Side-chain changes in a nanobody against a Pseudomonas HigA antitoxin

The surface this nanobody covers on its target, a HigA family addiction module antitoxin from Pseudomonas, is mostly helical. It mixes phenylalanine, leucine and isoleucine side chains with glutamates, and a loop near the N-terminus also contributes. All structures and binding outcomes here come from computer modelling, with nothing measured.

Target sequence: MSRIGMRPIHPGEILSEEFLKPLGMTTEALARSLNETEAEIGDVVSQQAGVSAGLAKKLSIQLNTTPEFWLNLQSSFDLRTAQIERG

Starting nanobody: QVQLVESGGGLVQAGGSLRLSCAASGITESDLMMAWYRQDPGKQRALVARINIGGMAKYDDSVKGRFTISRDNAKNTVHLQMNSLKPEDTAVYYCNAFDPIRNEHYWGQGTQVTVSS

Folding the sequences together gives this model.
Amino acid sequence: MSRIGMRPIHPGEILSEEFLKPLGMTTEALARSLNETEAEIGDVVSQQAGVSAGLAKKLSIQLNTTPEFWLNLQSSFDLRTAQIERG
Amino acid sequence: QVQLVESGGGLVQAGGSLRLSCAASGITESDLMMAWYRQDPGKQRALVARINIGGMAKYDDSVKGRFTISRDNAKNTVHLQMNSLKPEDTAVYYCNAFDPIRNEHYWGQGTQVTVSS
Repeated sequence: MSRIGMRPIHPGEILSEEFLKPLGMTTEALARSLNETEAEIGDVVSQQAGVSAGLAKKLSIQLNTTPEFWLNLQSSFDLRTAQIERG
Repeated sequence: QVQLVESGGGLVQAGGSLRLSCAASGITESDLMMAWYRQDPGKQRALVARINIGGMAKYDDSVKGRFTISRDNAKNTVHLQMNSLKPEDTAVYYCNAFDPIRNEHYWGQGTQVTVSS
């Protein structure tokens, strides 16, 4: 299968599957630790909202990543999604 | 372009230990999620353990408390410390790397682990 056919992965999917689930952490607990609302974190996890630069920084501190990890996930998702929608 | 090289497999008696290693090469950036899978004859590969870039690990229930996954982000190397080995741990073990930015998976050639009773 061609690599061109791979679906883009929303940052919320990575947050949920690779961080929250392994940690047994709820969106409420993460929101509290970041001083964000549960609704904002929930929207990212449910893929209804993206990761802003401000959120990327907070996530990086809390989850031991770089901010660039989250920003690159978001940028790749946005670019790939726009290409699919126009095509 | 990304290549994975596993090492550390072999023959060991039940109750013994092995340490598997996997080194990734051909990488320009180090945002890979790393994992170990196993394959039994006639079956599909199954997750044994994985570790995200932040160092958070997830294990199949059958290996919890016996196996430990760890990573060296600077070297893009992942290890699987396998303790208290049982004959049912006998399988080919594969290193997997996942690039979530590109949604791409890379696989090693596999290393045989054989646990004798």

Numbering runs sequentially along each chain, without an antibody scheme. Each trial alters the working design, meaning the best nanobody so far, and is compared with it.

Trial 1 changes Ile101 to Met and Tyr106 to Ser, both in CDR3. Per the model, this probably impairs recognition severely. Ile101 rests against target Asn72 and Leu73 while its backbone hydrogen-bonds to target Ser76, whereas Tyr106 has no lasting contact. The variant cannot be placed reliably. A flexible methionine may fit less well than a branched isoleucine, but the changes are not separated.

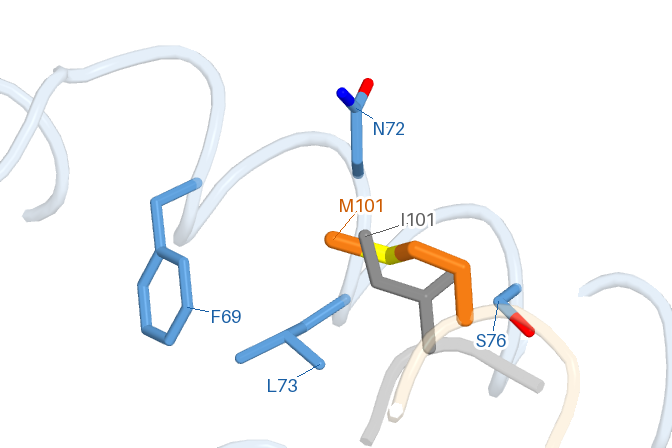
Ile101 to Met, with the old side chain gray, the new one orange, and target Phe69, Asn72, Leu73 and Ser76 blue. Throughout, dashed lines are the polar contacts of just the one model drawn; the description keeps to bonds found in a majority of the models.

In trial 2, upon changing Phe98 to Ile and Tyr106 to Phe, the complex is predicted to form far less readily. The CDR3 ring at 98 lies against target Ile9, and the variant has no dependable binding geometry. The smaller isoleucine may fall short of that surface, though the change at 106 could contribute.

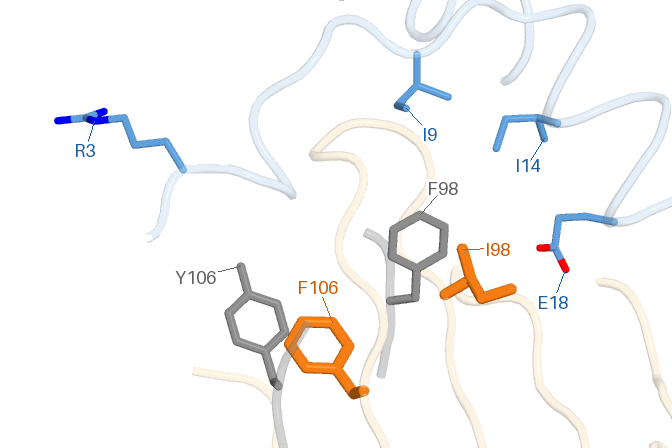
Phe98 to Ile and Tyr106 to Phe, with target Arg3, Ile9, Ile14 and Glu18.

Trial 3, Ile53 to Met with Tyr106 to Glu, is likely neutral for predicted binding, so neither is kept. In CDR2, Met53 retains isoleucine's contact with target Phe69 and reaches target Thr65, while nanobody Met33 loses its contact with that phenylalanine. Position 106 still makes no lasting contact, which hints that the earlier losses owe more to positions 101 and 98.

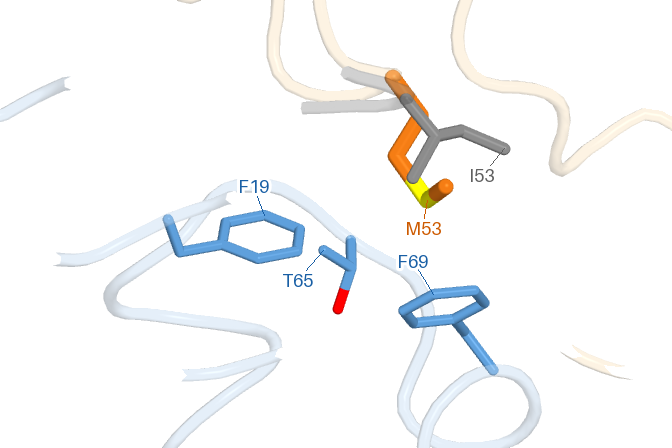
Ile53 to Met, with target Phe19, Thr65 and Phe69.

Trial 4 changes Pro100 to Ser and Tyr106 to Arg, which the model says probably impairs recognition. The CDR3 proline sits against target Ile14, Phe69 and Leu73. Serine gives up Ile14 and adds a backbone hydrogen bond to target Ser76, while neighbouring Ile101 loses its own bond to Ser76 and its contact with Leu73. Contacts also shift elsewhere, so proline's rigid ring may help set how the loop sits.

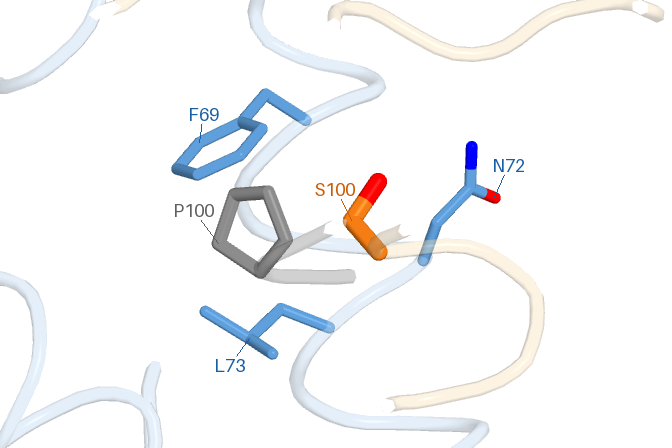
Pro100 to Ser, with the old binder laid onto the new pose beside target Phe69, Asn72 and Leu73.

Trial 5 combines Arg50 to Asp, Ile53 to Glu and Asn103 to Ser, and is expected to be highly detrimental to binding. Arg50 in CDR2 forms a salt bridge with target Glu18, and Ile53 touches target Phe69. Asn103 in CDR3 hydrogen-bonds to the backbone of target Arg7 and leans on target Ile9. No convincing complex emerges. Acids beside a glutamate and an aromatic ring are plausible liabilities, but no single change can be blamed.

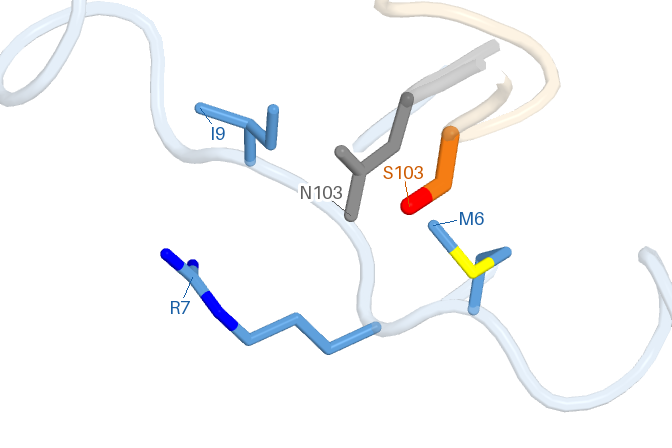
Asn103 to Ser, with the variant laid onto the earlier pose beside target Met6, Arg7 and Ile9.

In trial 6, upon changing Ile53 to Phe alone, the modelled complex forms far less readily. Isoleucine fits against target Phe69, but the variant finds no trustworthy placement. Since flexible methionine is tolerated here, the likely trouble is the bulk and rigidity of a ring.

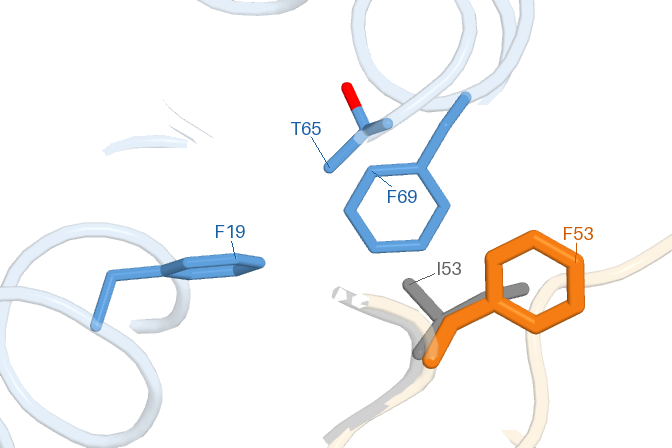
Ile53 to Phe, with the variant laid onto the earlier pose beside target Phe19, Thr65 and Phe69.

Trial 7 changes Asp31 to Arg, Asn52 to Ser and Tyr106 to Arg. Per the model, recognition probably suffers greatly. Asp31 in CDR1 touches target Phe69, while Asn52 in CDR2 hydrogen-bonds to the backbone of target Glu18 and meets target Phe19. Serine may be too short for that bond, but the variant's geometry is too uncertain to tell.

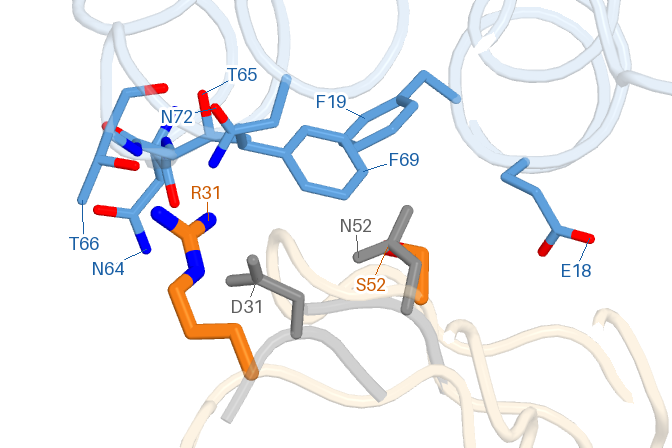
Asp31 to Arg and Asn52 to Ser, laid onto the earlier pose near target Glu18, Phe19 and Phe69.

In trial 8, with Gly54 to Trp and Glu104 to Ala, the complex is predicted to form much less readily. The CDR2 glycine's backbone hydrogen-bonds to target Asn64, whereas Glu104 in CDR3 only grazes target Arg3. The variant cannot be positioned with confidence. Tryptophan may lack room, or may disturb a backbone shape that glycine allows.

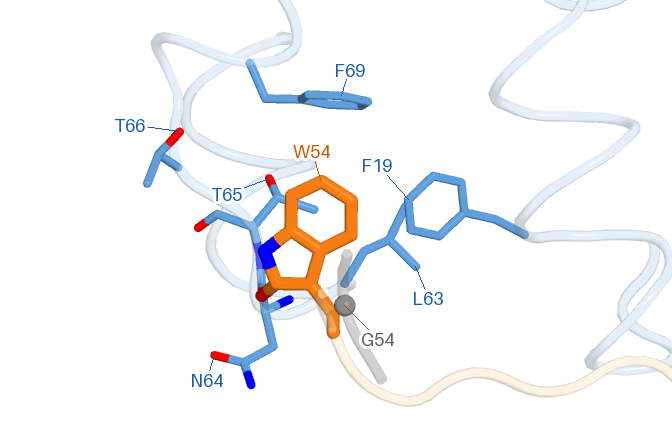
Gly54 to Trp, with target Phe19, Leu63, Asn64 and Thr65 among the residues drawn.

Trial 9 combines Met33 to Phe, Arg50 to Gln and Phe98 to Trp, and is predicted to benefit binding. It becomes the working design. In CDR1, Phe33 keeps methionine's contacts with target Glu18 and Phe69 and adds target Phe19. Trp98 extends beyond target Ile9 to Ile14 and Glu18. Gln50 only brushes target Glu18, whose salt bridge passes to nanobody Lys58. The larger rings probably cover the hydrophobic surface more fully, although contacts from Met56 to target Leu63 and Pro100 to target Leu73 disappear. The credit belongs to the set.

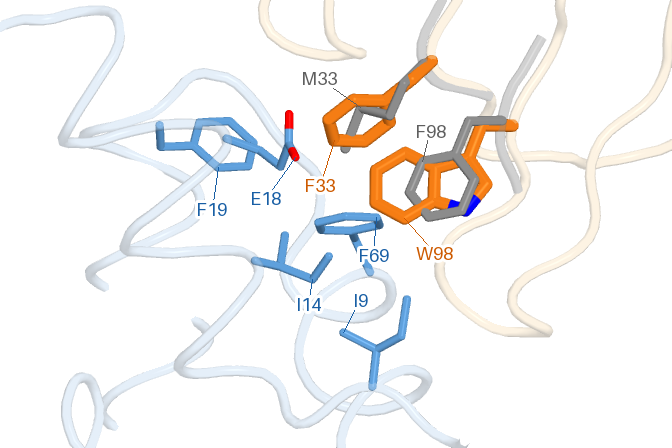
Met33 to Phe and Phe98 to Trp, with target Ile9, Ile14, Glu18, Phe19 and Phe69.

Trial 10 changes Asn52 to Thr, Arg102 to Leu and Asn103 to Asp, which in the model probably impairs recognition sharply. Thr52 loses the hydrogen bond to the backbone of target Glu18 and the contact with target Phe19. In CDR3, Leu102 loses a backbone hydrogen bond to target Arg80. Asp103 trades a bond to the backbone of target Arg7 for a salt bridge with that residue. The new charge pair apparently cannot offset the losses.

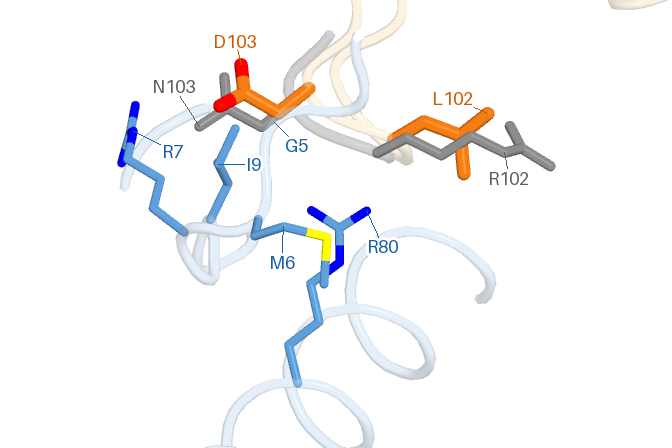
Asn103 to Asp and Arg102 to Leu, with target Gly5, Met6, Arg7, Ile9 and Arg80.

In trial 11, upon changing Arg102 to Tyr, the modelled complex forms about as readily, and arginine stays. Tyrosine drops the backbone hydrogen bond to target Arg80 and merely skims target Met6, Ser76 and Arg80. That bond therefore looks dispensable, pointing toward positions 52 and 103 in the previous trial.

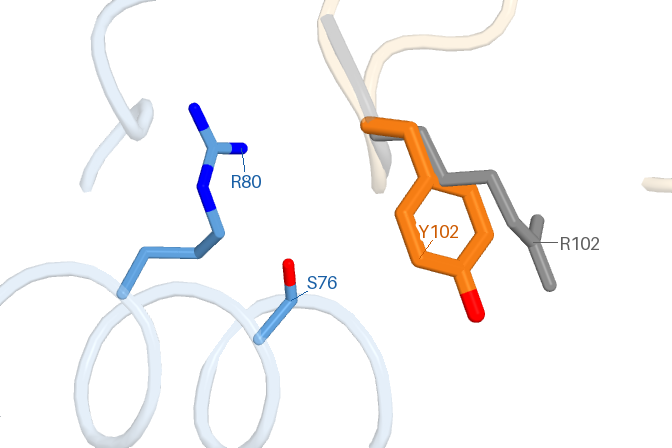
Arg102 to Tyr, with target Ser76 and Arg80.

Trial 12, Gly54 to Glu with Lys58 to Thr, is expected to be very detrimental to binding. Gly54 bonds through its backbone to target Asn64, and Lys58 in CDR2 pairs with target Glu18 and lies against target Pro22. The variant has no credible placement. With glutamine at 50, removing the lysine probably leaves Glu18 without a positive partner, though replacing glycine may also matter.

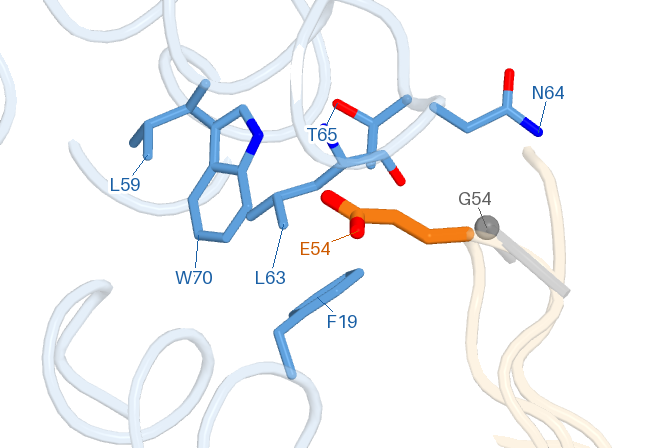
Gly54 to Glu, with the variant laid onto the earlier pose near target Phe19, Leu63, Asn64 and Trp70.

Trial 13 changes Phe33 to Tyr, Pro100 to Lys and Arg102 to Lys. Per the model, recognition is probably much impaired. Phe33 touches target Glu18, Phe19 and Phe69, Pro100 touches target Ile14 and Phe69, and Arg102 bonds to target Arg80. The new contacts cannot be read reliably, but burying a hydroxyl and a charge on this greasy patch could be costly.

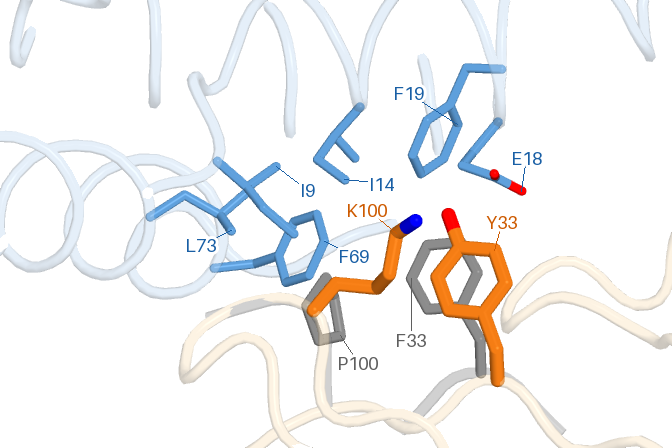
Phe33 to Tyr and Pro100 to Lys, near target Ile14, Glu18, Phe19, Phe69 and Leu73.

In trial 14, with Asn52 to Tyr, Ile53 to Leu and Pro100 to Asn, the complex is predicted to form far less readily. The original residues supply the bond to the backbone of target Glu18 and packing against target Ile14, Phe19, Thr65 and Phe69. No reliable arrangement emerges for the variant. The result fits the earlier losses involving 52 and 100 without isolating either.

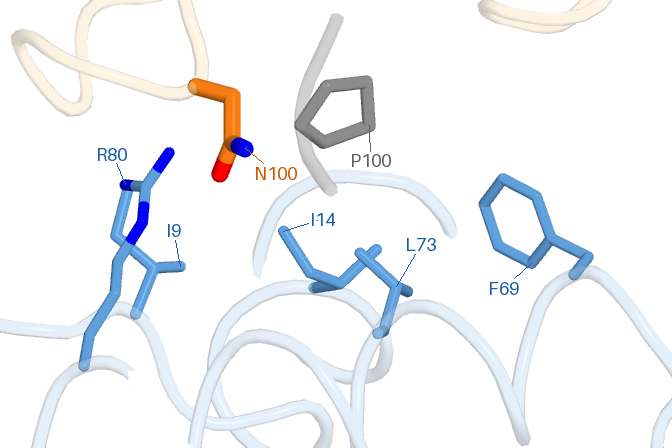
Pro100 to Asn, with target Ile9, Ile14, Phe69, Leu73 and Arg80.

Trial 15, Met56 to Ile, is likely beneficial for computed binding and is carried forward. In the working design this CDR2 methionine touches target Leu23, and isoleucine engages target Phe19 as well. Nanobody Gly54 loses its hydrogen bond to target Asn64, so a compact, branched hydrophobe here seems worth more than that bond.

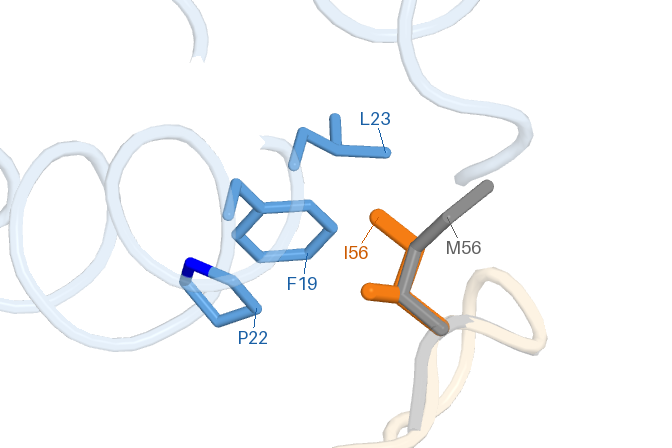
Met56 to Ile, with target Phe19, Pro22 and Leu23.

Trial 16 changes Met34 to Leu and Gln50 to Arg. Per the model, this probably enhances recognition, and both are kept. Arg50 turns glutamine's glancing contact with target Glu18 back into a salt bridge, now alongside nanobody Lys58. That lysine gains a hydrogen bond to the backbone of target Glu17, and Phe33 reaches target Ile14. Charge pairing is the simplest explanation. Position 34 in CDR1 has no lasting target contact before or after, but could act indirectly.

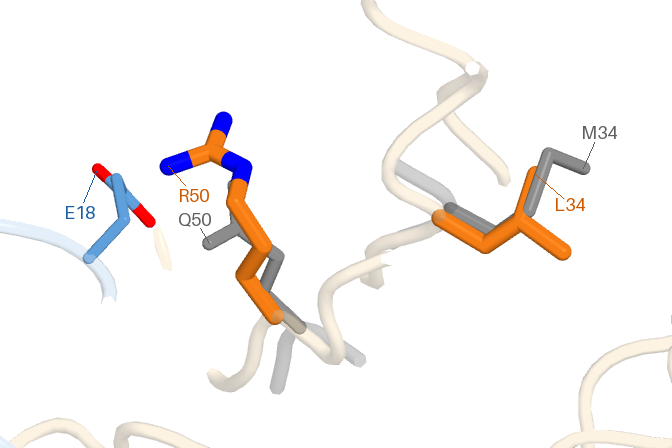
Gln50 to Arg and Met34 to Leu, with target Glu18.

In trial 17, upon changing Arg50 to Tyr, Ala57 to Phe and Trp98 to Val, the modelled complex forms much less readily. Tyr50 hydrogen-bonds to target Glu18, but the salt bridges from nanobody positions 50 and 58 vanish. Val98 loses tryptophan's hold on target Ile9, Ile14 and Glu18, and Phe57 in CDR2 lacks even alanine's faint contact with target Pro22. Lost charge pairing and lost packing probably both count.

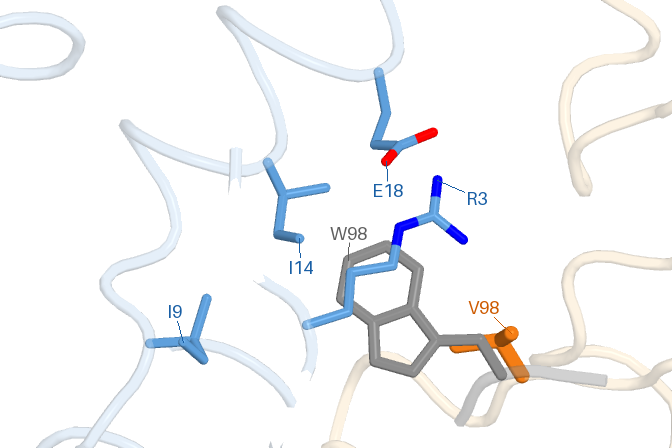
Trp98 to Val, with target Arg3, Ile9, Ile14 and Glu18.

Trial 18, Asp31 to Glu with Ile53 to Leu, is expected to be neutral for binding and is not adopted. Leu53 meets target Thr65 and Phe69 just as isoleucine does. Glu31 exchanges packing against target Phe69 for light touches on target Thr66, Phe69 and Asn72. These conservative changes appear tolerated together.

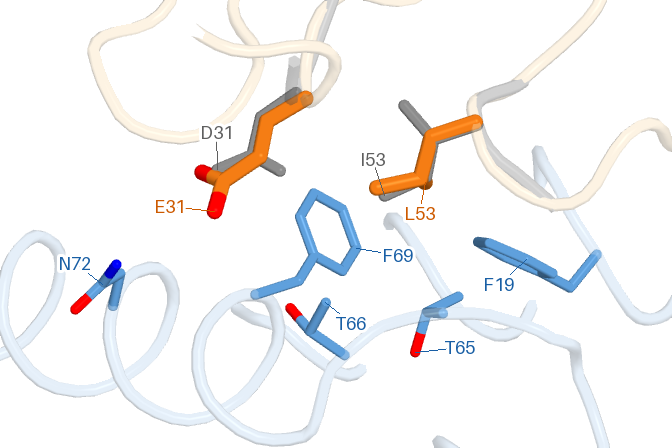
Ile53 to Leu and Asp31 to Glu, with target Phe19, Thr65, Thr66, Phe69 and Asn72.

The best design overall is the one from trial 16, predicted to bind far better than the start. It carries Met33 to Phe, Met34 to Leu, Met56 to Ile and Phe98 to Trp, with the original Arg50 restored.

Final nanobody: QVQLVESGGGLVQAGGSLRLSCAASGITESDLFLAWYRQDPGKQRALVARINIGGIAKYDDSVKGRFTISRDNAKNTVHLQMNSLKPEDTAVYYCNAWDPIRNEHYWGQGTQVTVSS

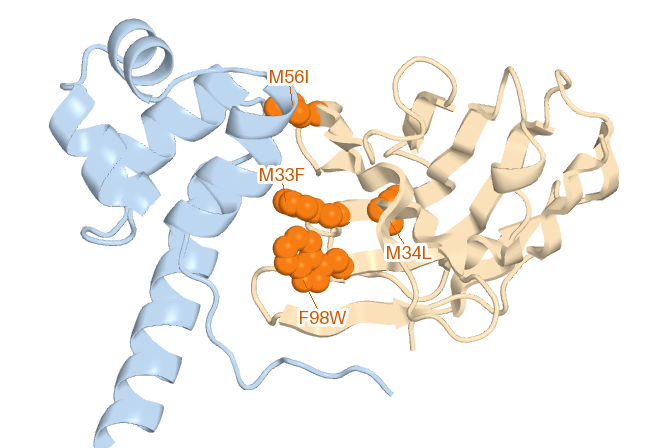
The whole final complex, with the target pale blue, the nanobody pale orange and side chains that differ from the start as orange spheres.

For this target, the predictions favor broad hydrophobic coverage from the nanobody: phenylalanine at 33 against target Ile14, Phe19 and Phe69, tryptophan at 98 across target Ile9 and Ile14, and isoleucine at 56 against target Phe19, Pro22 and Leu23. They favor positive side chains at 50 and 58 around target Glu18. They also support keeping Asn52 and Asn103 for hydrogen bonds to the target backbone, Pro100 and Ile101 for packing on the helical surface, glycine at 54, and a medium-sized nonaromatic hydrophobe at 53. Nanobody positions 31, 102 and 106 appear to allow some variation.

The clearest thing to avoid is phenylalanine at 53, which is harmful on its own in the model. With less certainty, because the changes come in groups, the predictions also disfavor shrinking 98, adding a large side chain at 54, putting polar or charged residues at 100, and leaving target Glu18 without a positive partner.